Mutations in a nanobody designed against a YceI-like protein

Our target is a lipid/polyisoprenoid-binding YceI-like domain-containing protein from Flavobacteriaceae: MGELKYFIDMKTKLSLLILLFVAFAGFSQDKYKLSQDSELTITGTSTLHDWTVTASSMQGTLTYGENIVNIGLQVDASEIKSERGAAMNKKMHEALKAKQHPKIIFKFQNLTNTDGHVINGKLTIAGVEQEVELPSEVSDQDNSYRLKGNYTITLKDFGMEPPTAMFGQIVVGDEVTVNYNLVFVKE

Our starting binder is a nanobody of 123 residues: EVQLVESGGGLVQPGGSLTLSCAASGFTVGRNTMAWYRQAPGKKRELVATIFDIGLTGYMDSVKGRFTISRDNAKNSVYLQMNSLRAEDTAVYYCAKLDPFDDDPEGSPDNYWGQGTLVTVSS

Here is the predicted structure of the unmutated complex.
């Protein structure tokens, strides 16, 4: 009588402990937040000069389980800025359609690692979504992940017209390169 | 202090030529975008010709082939050679230092204008 009750009670407690482990394992994912140490620049050409602009307002998350299972990045289009001042910023924000589409958004789909790391996802710029494959250096150090690479886009593929100035005497090149060095720090 | 001083305006007959000069001080002409604008009576100020910092030049269609913009970096000066002048070229001509990306150059505090020089093309 007592030994059977004890055995049943121990089986019940063991089953409950296994249920708690399974529940915990089901939610055991490490979350990372985009650090202020992150850099994202866009480089391109024009009739006059090559140019660089910097994204100064970004939010992002990275979720890690057995590998990277999610990455989210949002860039505030109106906070992408040039060293050349307000007039160039205005033209860039108009080309980005920043008033109507204030966020540039990357949504992760998967990571492939056949011949180096490739981050696959959907990139939305100016309200137009495109599939992208981002060859990236992925490194892990001291509770952080660093994602580094570059990617060339064509403005017209996102429904943007390359900006012009001085009655068309200056034309911005249609291809631009996004240079990213993103640091995600464990929460 | 940035200053732009135009000279060389005057009265000329149709088909004649004039050279306008713009002496600049307070900045380096060769490192900036410089332009000539003109304003005819009762009309808005309009772009005529541009010389960019890299030396590239541009002209509006109304003056192409007749006008030439140039600069002399040693004299910190910009020139407008005007040939085959027409009555419709009659205007006050202004030298400007401007941001080439500015769509409203007259309203910007970062742009600078000379006092203007009058060109009259008349028989």
């Amino acid at each position: 009588m007592g030994e059977l009750k004890y055995f049943i009670d121990m089986k019940t407690k063991l089953s409950l402990l296994i249920l708690l482990f399974v529940a915990f394992a089901g939610f055991s994912q490490d979350k990372y937040k985009l650090s202020q140490d992150s850099e994202l620049t866009i480089t391109g050409t024009s009739t006059l000069h090559d140019w660089t602009v910097t994204a100064s307002s970004m939010q992002g998350t990275l979720t890690y389980g057995e590998n990277i299972v999610n990455i989210g990045l949002q860039v505030d289009a109106s906070e992408i800025k040039s060293e050349r001042g307000a007039a160039m910023n205005k033209k860039m924000h108009e080309a980005l359609k920043a008033k109507q589409h204030p966020k540039i958004i990357f949504k992760f789909q998967n990571l492939t690692n056949t011949d180096g790391h490739v981050i696959n996802g959907k990139l939305t710029i100016a309200g137009v979504e495109q599939e992208v494959e981002l060859p990236s250096e992925v490194s892990d150090q001291d509770n952080s992940y660093r994602l580094k690479g570059n990617y060339t886009i064509t403005l017209k593929d996102f429904g943007m017209e390359p900006p012009t100035a001085m009655f068309g005497q200056i034309v911005v090149g249609d291809e631009v390169t996004v240079n990213y060095n993103l640091v995600f720090v464990k929460e | 202090e940035v200053q732009l001083v135009e000279s060389g305006g005057g009265l000329v007959q149709p088909g004649g030529s004039l050279t306008l000069s713009c002496a600049a001080s307070g900045f380096t002409v060769g490192r900036n975008t410089m332009a000539w604008y003109r304003q005819a009576p009762g009309k808005k100020r309009e772009l005529v010709a541009t010389i960019f910092d890299i030396g590239l030049t541009g002209y509006m269609d109304s003056v192409k082939g007749r006008f030439t913009i140039s600069r002399d970096n040693a004299k910190n000066s910009v020139y407008l050679q005007m040939n085959s002048l027409r009555a419709e070229d009659t205007a006050v001509y202004y030298c400007a230092k401007l941001d080439p990306f500015d769509d409203d150059p007259e309203g910007s505090p970062d742009n600078y204008w000379g006092q203007g020089t009058l060109v009259t093309v008349s028989s």

On the target, the site includes a loop around Leu48 and His49, a helical patch with Ala87, Met88 and Lys91, and a largely hydrophobic loop from Pro163 to Val172. The nanobody meets it mainly through its CDR2 and CDR3 loops, with help from framework residues Leu47 and Met60. Numbering is sequential along each chain and follows no antibody scheme.

All structures and binding effects here are computed, not measured. Each round is compared with the baseline, the best design so far.

Round 1. We begin with F101Q in CDR3, and the complex is predicted to be far weaker than the baseline's. The binder's Phe101 rests against target Ala87, Lys91, Ala165 and Ile170, bridging the helix and the hydrophobic loop. With glutamine, the nanobody cannot be placed reliably. A polar amide is probably a poor substitute for a ring on this surface.

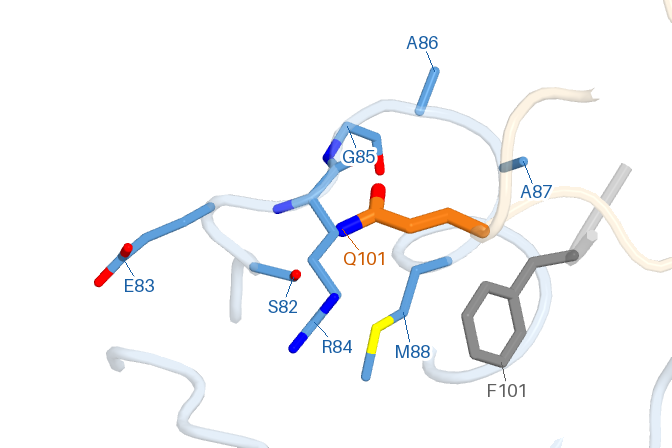
F101Q is overlaid on the earlier pose near target Arg84, Ala87 and Met88, with the old side chain gray, the new one orange and target residues blue. In every panel, a dashed line is a polar contact in that particular model; the text goes by what most predictions agree on, which may be fewer bonds.

Round 2. I54S in CDR2 and P109D in CDR3 come together, and versus the baseline the pair is predicted to bind worse. The binder's Ile54 leans on target Leu48, while its Pro109 has no consistent partner. The variant's position is uncertain. Lost hydrophobic contact or a looser CDR3 could be responsible, and we cannot separate the two.

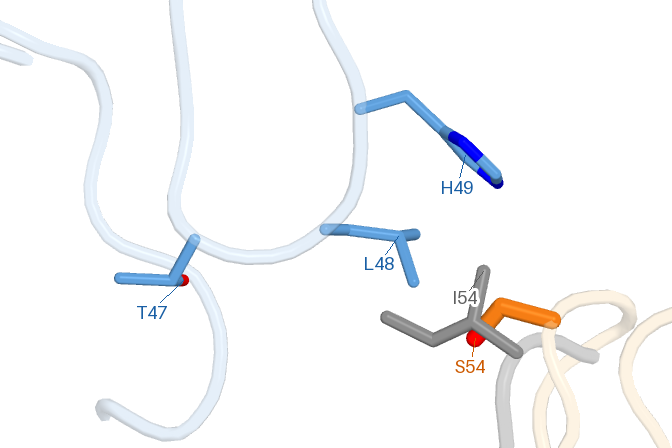
I54S is shown beside target Thr47, Leu48 and His49.

Round 3. The CDR2 mutation T50V gives a predicted loss of affinity. Threonine and valine both touch target Met166. Elsewhere, binder Asp99 picks up target Ala87, and binder Phe101 lets go of target Ala165. Valine swaps a hydroxyl for a methyl at nearly the same size, so the hydroxyl may matter, although the contacts do not show how.

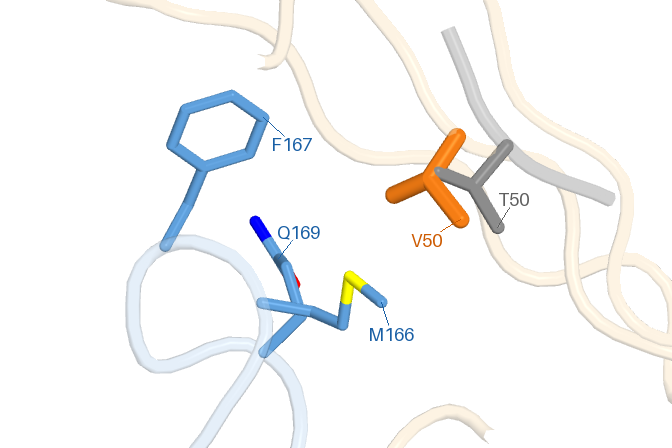
T50V is shown with target Met166, Phe167 and Gln169.

Round 4. From what the model says, L56D in CDR2 likely diminishes binding a great deal. The binder's Leu56 only grazes target Thr47, yet the aspartate variant finds no dependable binding position. So faint a contact does not explain the loss. Perhaps a charge is costly at the edge of the interface, or leucine supports the shape of its loop.

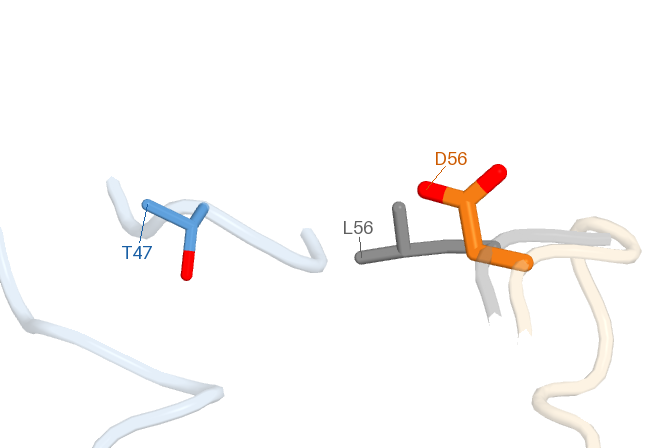
L56D is shown next to target Thr47.

Round 5. With F52N, also in CDR2, predicted binding trails far behind the baseline. The binder's Phe52 lies against target Leu48, Met166, Gln169 and Ile170, so one ring engages both loops. Asparagine leaves the complex poorly defined, presumably because it is too small and polar to fill that space.

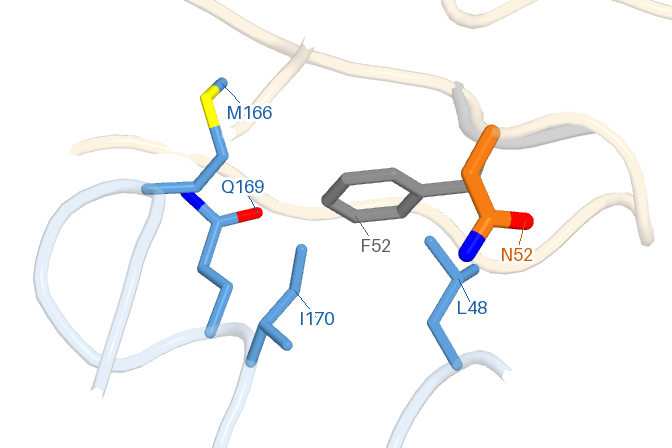
F52N is overlaid on the earlier pose among target Leu48, Met166, Gln169 and Ile170.

Round 6. Combining F52P with D103K in CDR3 gives a complex modelled as much less tight than the baseline's, with no trustworthy geometry. Proline removes the ring between the target loops and may distort the backbone. Lysine reverses the charge of binder Asp103, which forms a salt bridge with target Lys91 but also sits near the like-charged target Glu94. Either mutation could contribute, though round 5 suggests that losing the ring may be enough.

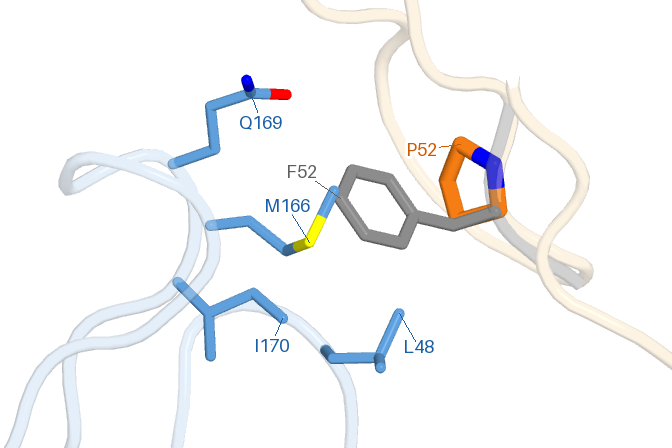
F52P is overlaid on the earlier pose with target Leu48, Met166, Gln169 and Ile170.

Round 7. Versus the baseline, T50M is expected to bind worse. Methionine keeps the contact with target Met166 and extends to Gln169. Binder Phe101 gains target Met88, but binder Leu47 loses target Met166. Since valine and methionine both fall short, we can infer that this position prefers a small polar side chain to a more hydrophobic one.

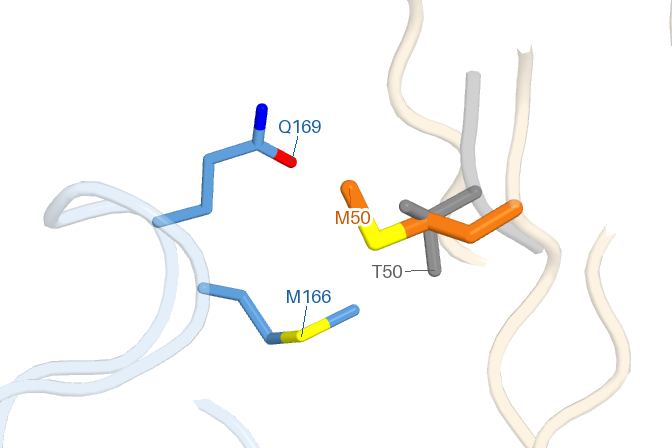
T50M is shown with target Met166 and Gln169.

Round 8. F101W brings a predicted gain in affinity and becomes the baseline. Tryptophan retains phenylalanine's contacts with target Ala87, Ala165 and Ile170, gives up Lys91, and reaches Ser46, Met88 and Val172. The likely explanation is that its larger double ring fills the space between the target's helix and loops more completely, burying more nonpolar surface.

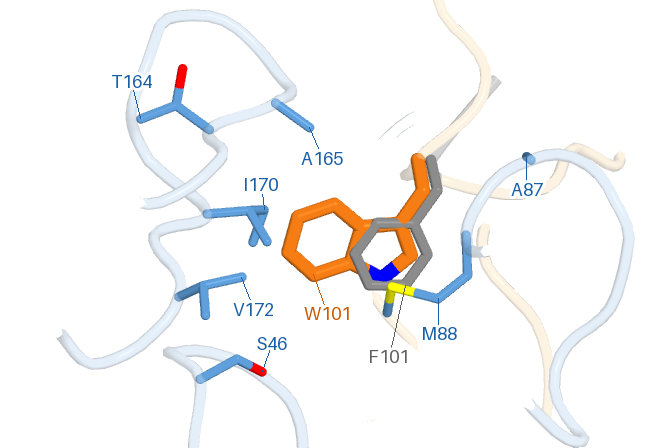
F101W is shown among target Ser46, Ala87, Met88, Ala165, Ile170 and Val172.

Round 9. According to the model, Y59F in CDR2 likely enhances binding, and we carry it forward alongside F101W. With or without its hydroxyl, the ring only brushes target Gln169. The visible difference is at binder Trp101, which now also meets target Thr164 and Val171. The benefit may be indirect, through a shift in how the nanobody sits.

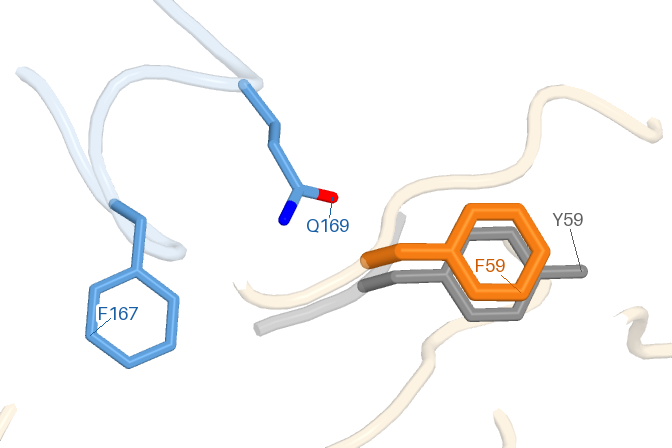
Y59F is shown near target Phe167 and Gln169.

Round 10. Computed binding by the D102R variant falls below the baseline. In CDR3, Asp102 sits against target Ala87, which arginine hardly reaches. Binder Met60 and Pro100 gain contact with target Phe167 and Met166, respectively, but binder Trp101 loses target Thr164 and Val171. A long, positive neighbour may unsettle the tryptophan, particularly beside a target helix that already carries Lys91.

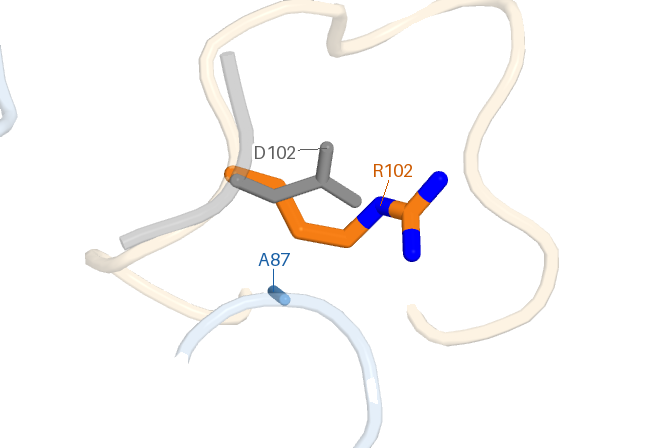
D102R is shown beside target Ala87.

Round 11. With I54T, the complex is predicted to hold less tightly than the baseline's. Threonine still touches target Leu48, but offers less hydrophobic surface than isoleucine, and binder Trp101 again loses target Thr164 and Val171. Together with the serine variant in round 2, this suggests that the target's leucine is better matched by a sizeable nonpolar partner.

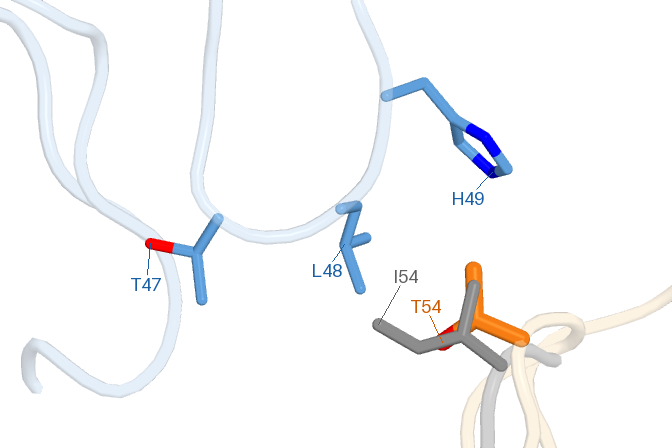
I54T is shown with target Thr47, Leu48 and His49.

Round 12. P100E in CDR3 leads to a predicted affinity loss. In the baseline, Pro100 touches target Leu48 and Ile170. Glutamate keeps both, adds target Met166 and forms a salt bridge with target Arg84, while binder Trp101 loses target Val171. The new contacts apparently do not make up for losing proline's rigidity or for putting a charge among hydrophobic residues.

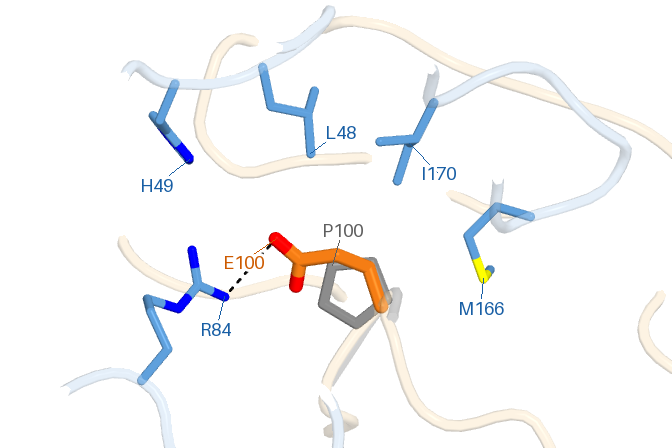
P100E is shown with target Leu48, Arg84, Met166 and Ile170.

Round 13. The model says that P100F likely weakens binding sharply. Phenylalanine adds target His49, Arg84 and Met166 to proline's partners, but binder Trp101 comes away from target Ser46, Thr164 and Val171. Both replacements at position 100 thus gain contacts at the tryptophan's expense. A reasonable inference is that the compact, rigid proline holds its neighbour in place.

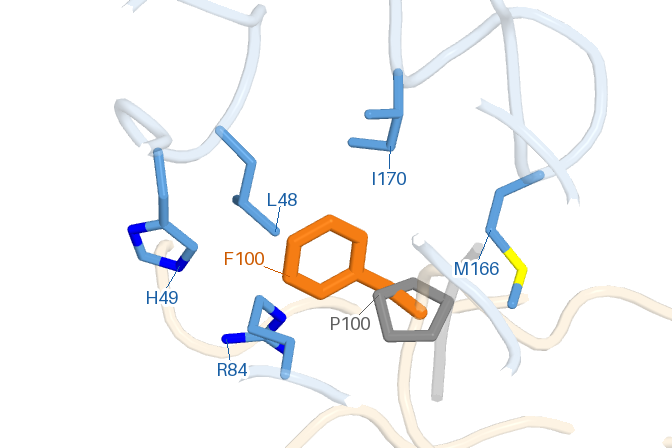
P100F is shown among target Leu48, His49, Arg84, Met166 and Ile170.

Round 14. With F52Y in CDR2 and L98I in CDR3, predicted binding surpasses the baseline, and both are carried forward. Tyrosine preserves the ring's contacts with target Leu48, Met166, Gln169 and Ile170, and adds a hydrogen bond to Gln169. Binder Ile98 touches target Met166, as leucine does. Nearby, binder Thr57 gains a backbone hydrogen bond to target Gln169, and binder Pro100 meets target Met166. The hydrogen bonds are a plausible source of the gain, but neither mutation is tested alone.

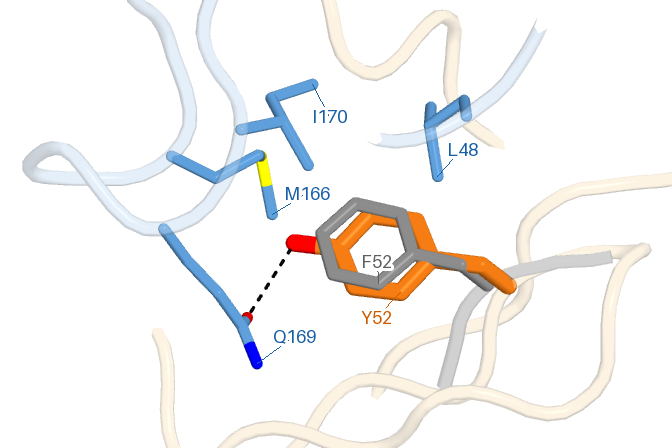
F52Y is shown with target Leu48, Met166, Gln169 and Ile170.

Round 15. With T57Q in CDR2, the complex is computed to be about as tight as the baseline's, so we keep threonine. The hydrogen bond to target Gln169 survives, and binder Leu56 now touches that residue too. Because the bond runs through the backbone, it probably depends little on which of these side chains is present.

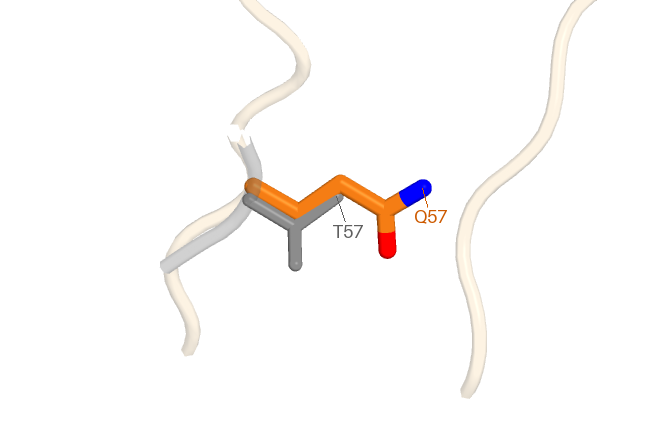
T57Q is shown with no target residue near enough to be drawn.

Round 16. Versus the baseline, Y52V is predicted to bind far worse. Valine holds on to target Leu48 alone, losing Met166, Ile170 and Gln169, hydrogen bond included. Binder Met60 gains target Phe167, and binder Trp101 gains target Lys91 and Pro163, but these do not compensate. Being hydrophobic seems insufficient here, since the side chain also has to span the two target loops.

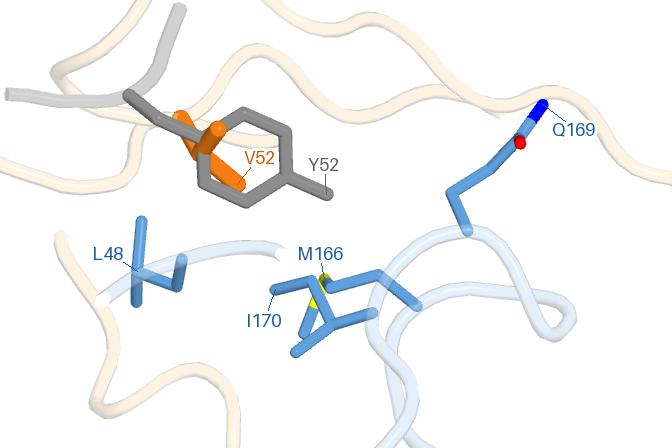
Y52V is shown among target Leu48, Met166, Gln169 and Ile170.

Round 17. The CDR3 pair W101R and D102N gives a large predicted loss of affinity, and the nanobody's placement becomes uncertain. Binder Trp101 covers a broad target patch including Met88, Ala165, Ile170 and Val172, whereas binder Asp102 only skims target Ala87 in this baseline. Putting a charged arginine into that patch is the likelier cause, although the pairing prevents a firm assignment.

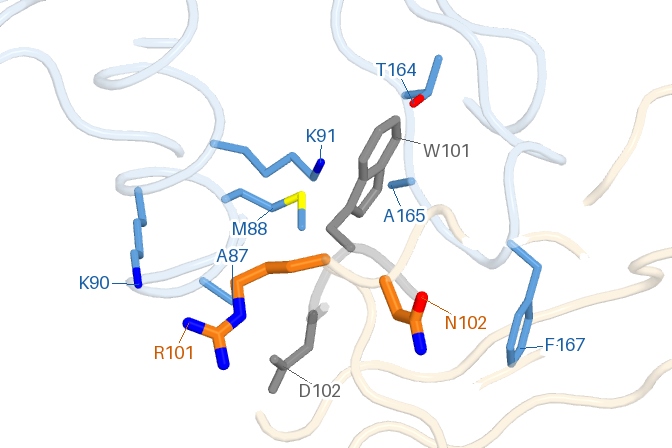
W101R and D102N are shown near target Ala87, Met88, Lys91, Thr164 and Ala165.

Round 18. From the model, Y52M together with W101M likely reduces binding greatly. Binder Met52 keeps target Leu48, Met166 and Ile170 but loses Gln169 and the hydrogen bond. Binder Met101 touches only target Ala87 and Lys91, leaving the hydrophobic loop. New contacts from binder Leu56 to target Gln169 and binder Met60 to target Phe167 do not rescue it. Flexible chains appear to be poor stand-ins for broad rings, though we cannot apportion the loss.

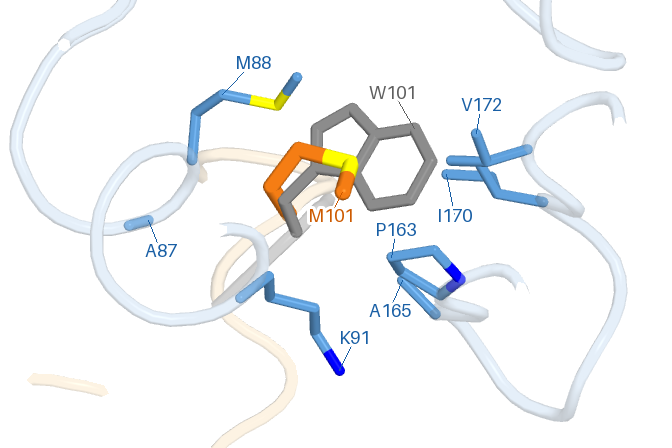
W101M is shown with target Ala87, Met88, Lys91, Ala165, Ile170 and Val172.

The best design overall is the one from round 14, which carries F52Y, Y59F, L98I and F101W. It is predicted to bind far better than the start, and its interface is modelled with confidence.

Here is its sequence: EVQLVESGGGLVQPGGSLTLSCAASGFTVGRNTMAWYRQAPGKKRELVATIYDIGLTGFMDSVKGRFTISRDNAKNSVYLQMNSLRAEDTAVYYCAKIDPWDDDPEGSPDNYWGQGTLVTVSS

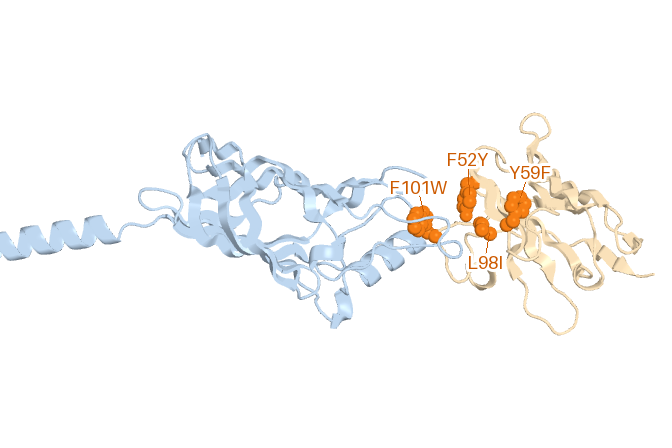
The whole final complex is shown with the target pale blue, the binder pale orange and the side chains that differ from the start as orange spheres.

So what does this target want from a binder? The predictions favor two aromatic anchors. One is tryptophan at binder position 101, between the target's helix and hydrophobic loop. The other is a ring at position 52 that spans target Leu48, Met166 and Ile170, and in the best design it is a tyrosine hydrogen-bonded to target Gln169.

Around these anchors, the predictions favor a binder with proline at 100, threonine at 50, and nonpolar residues at 54, 56 and 59, even though the last two have little direct contact. The best design also sets Ile98 against target Met166 and keeps polar links from Asp53 to target His49, from Asp103 to target Lys91, and from Thr57 to target Gln169 through the backbone.

They disfavor replacing either anchor with a small, flexible or charged side chain, placing aspartate at 56 or arginine at 102, and adding contacts beside Trp101 at the cost of that ring's own fit.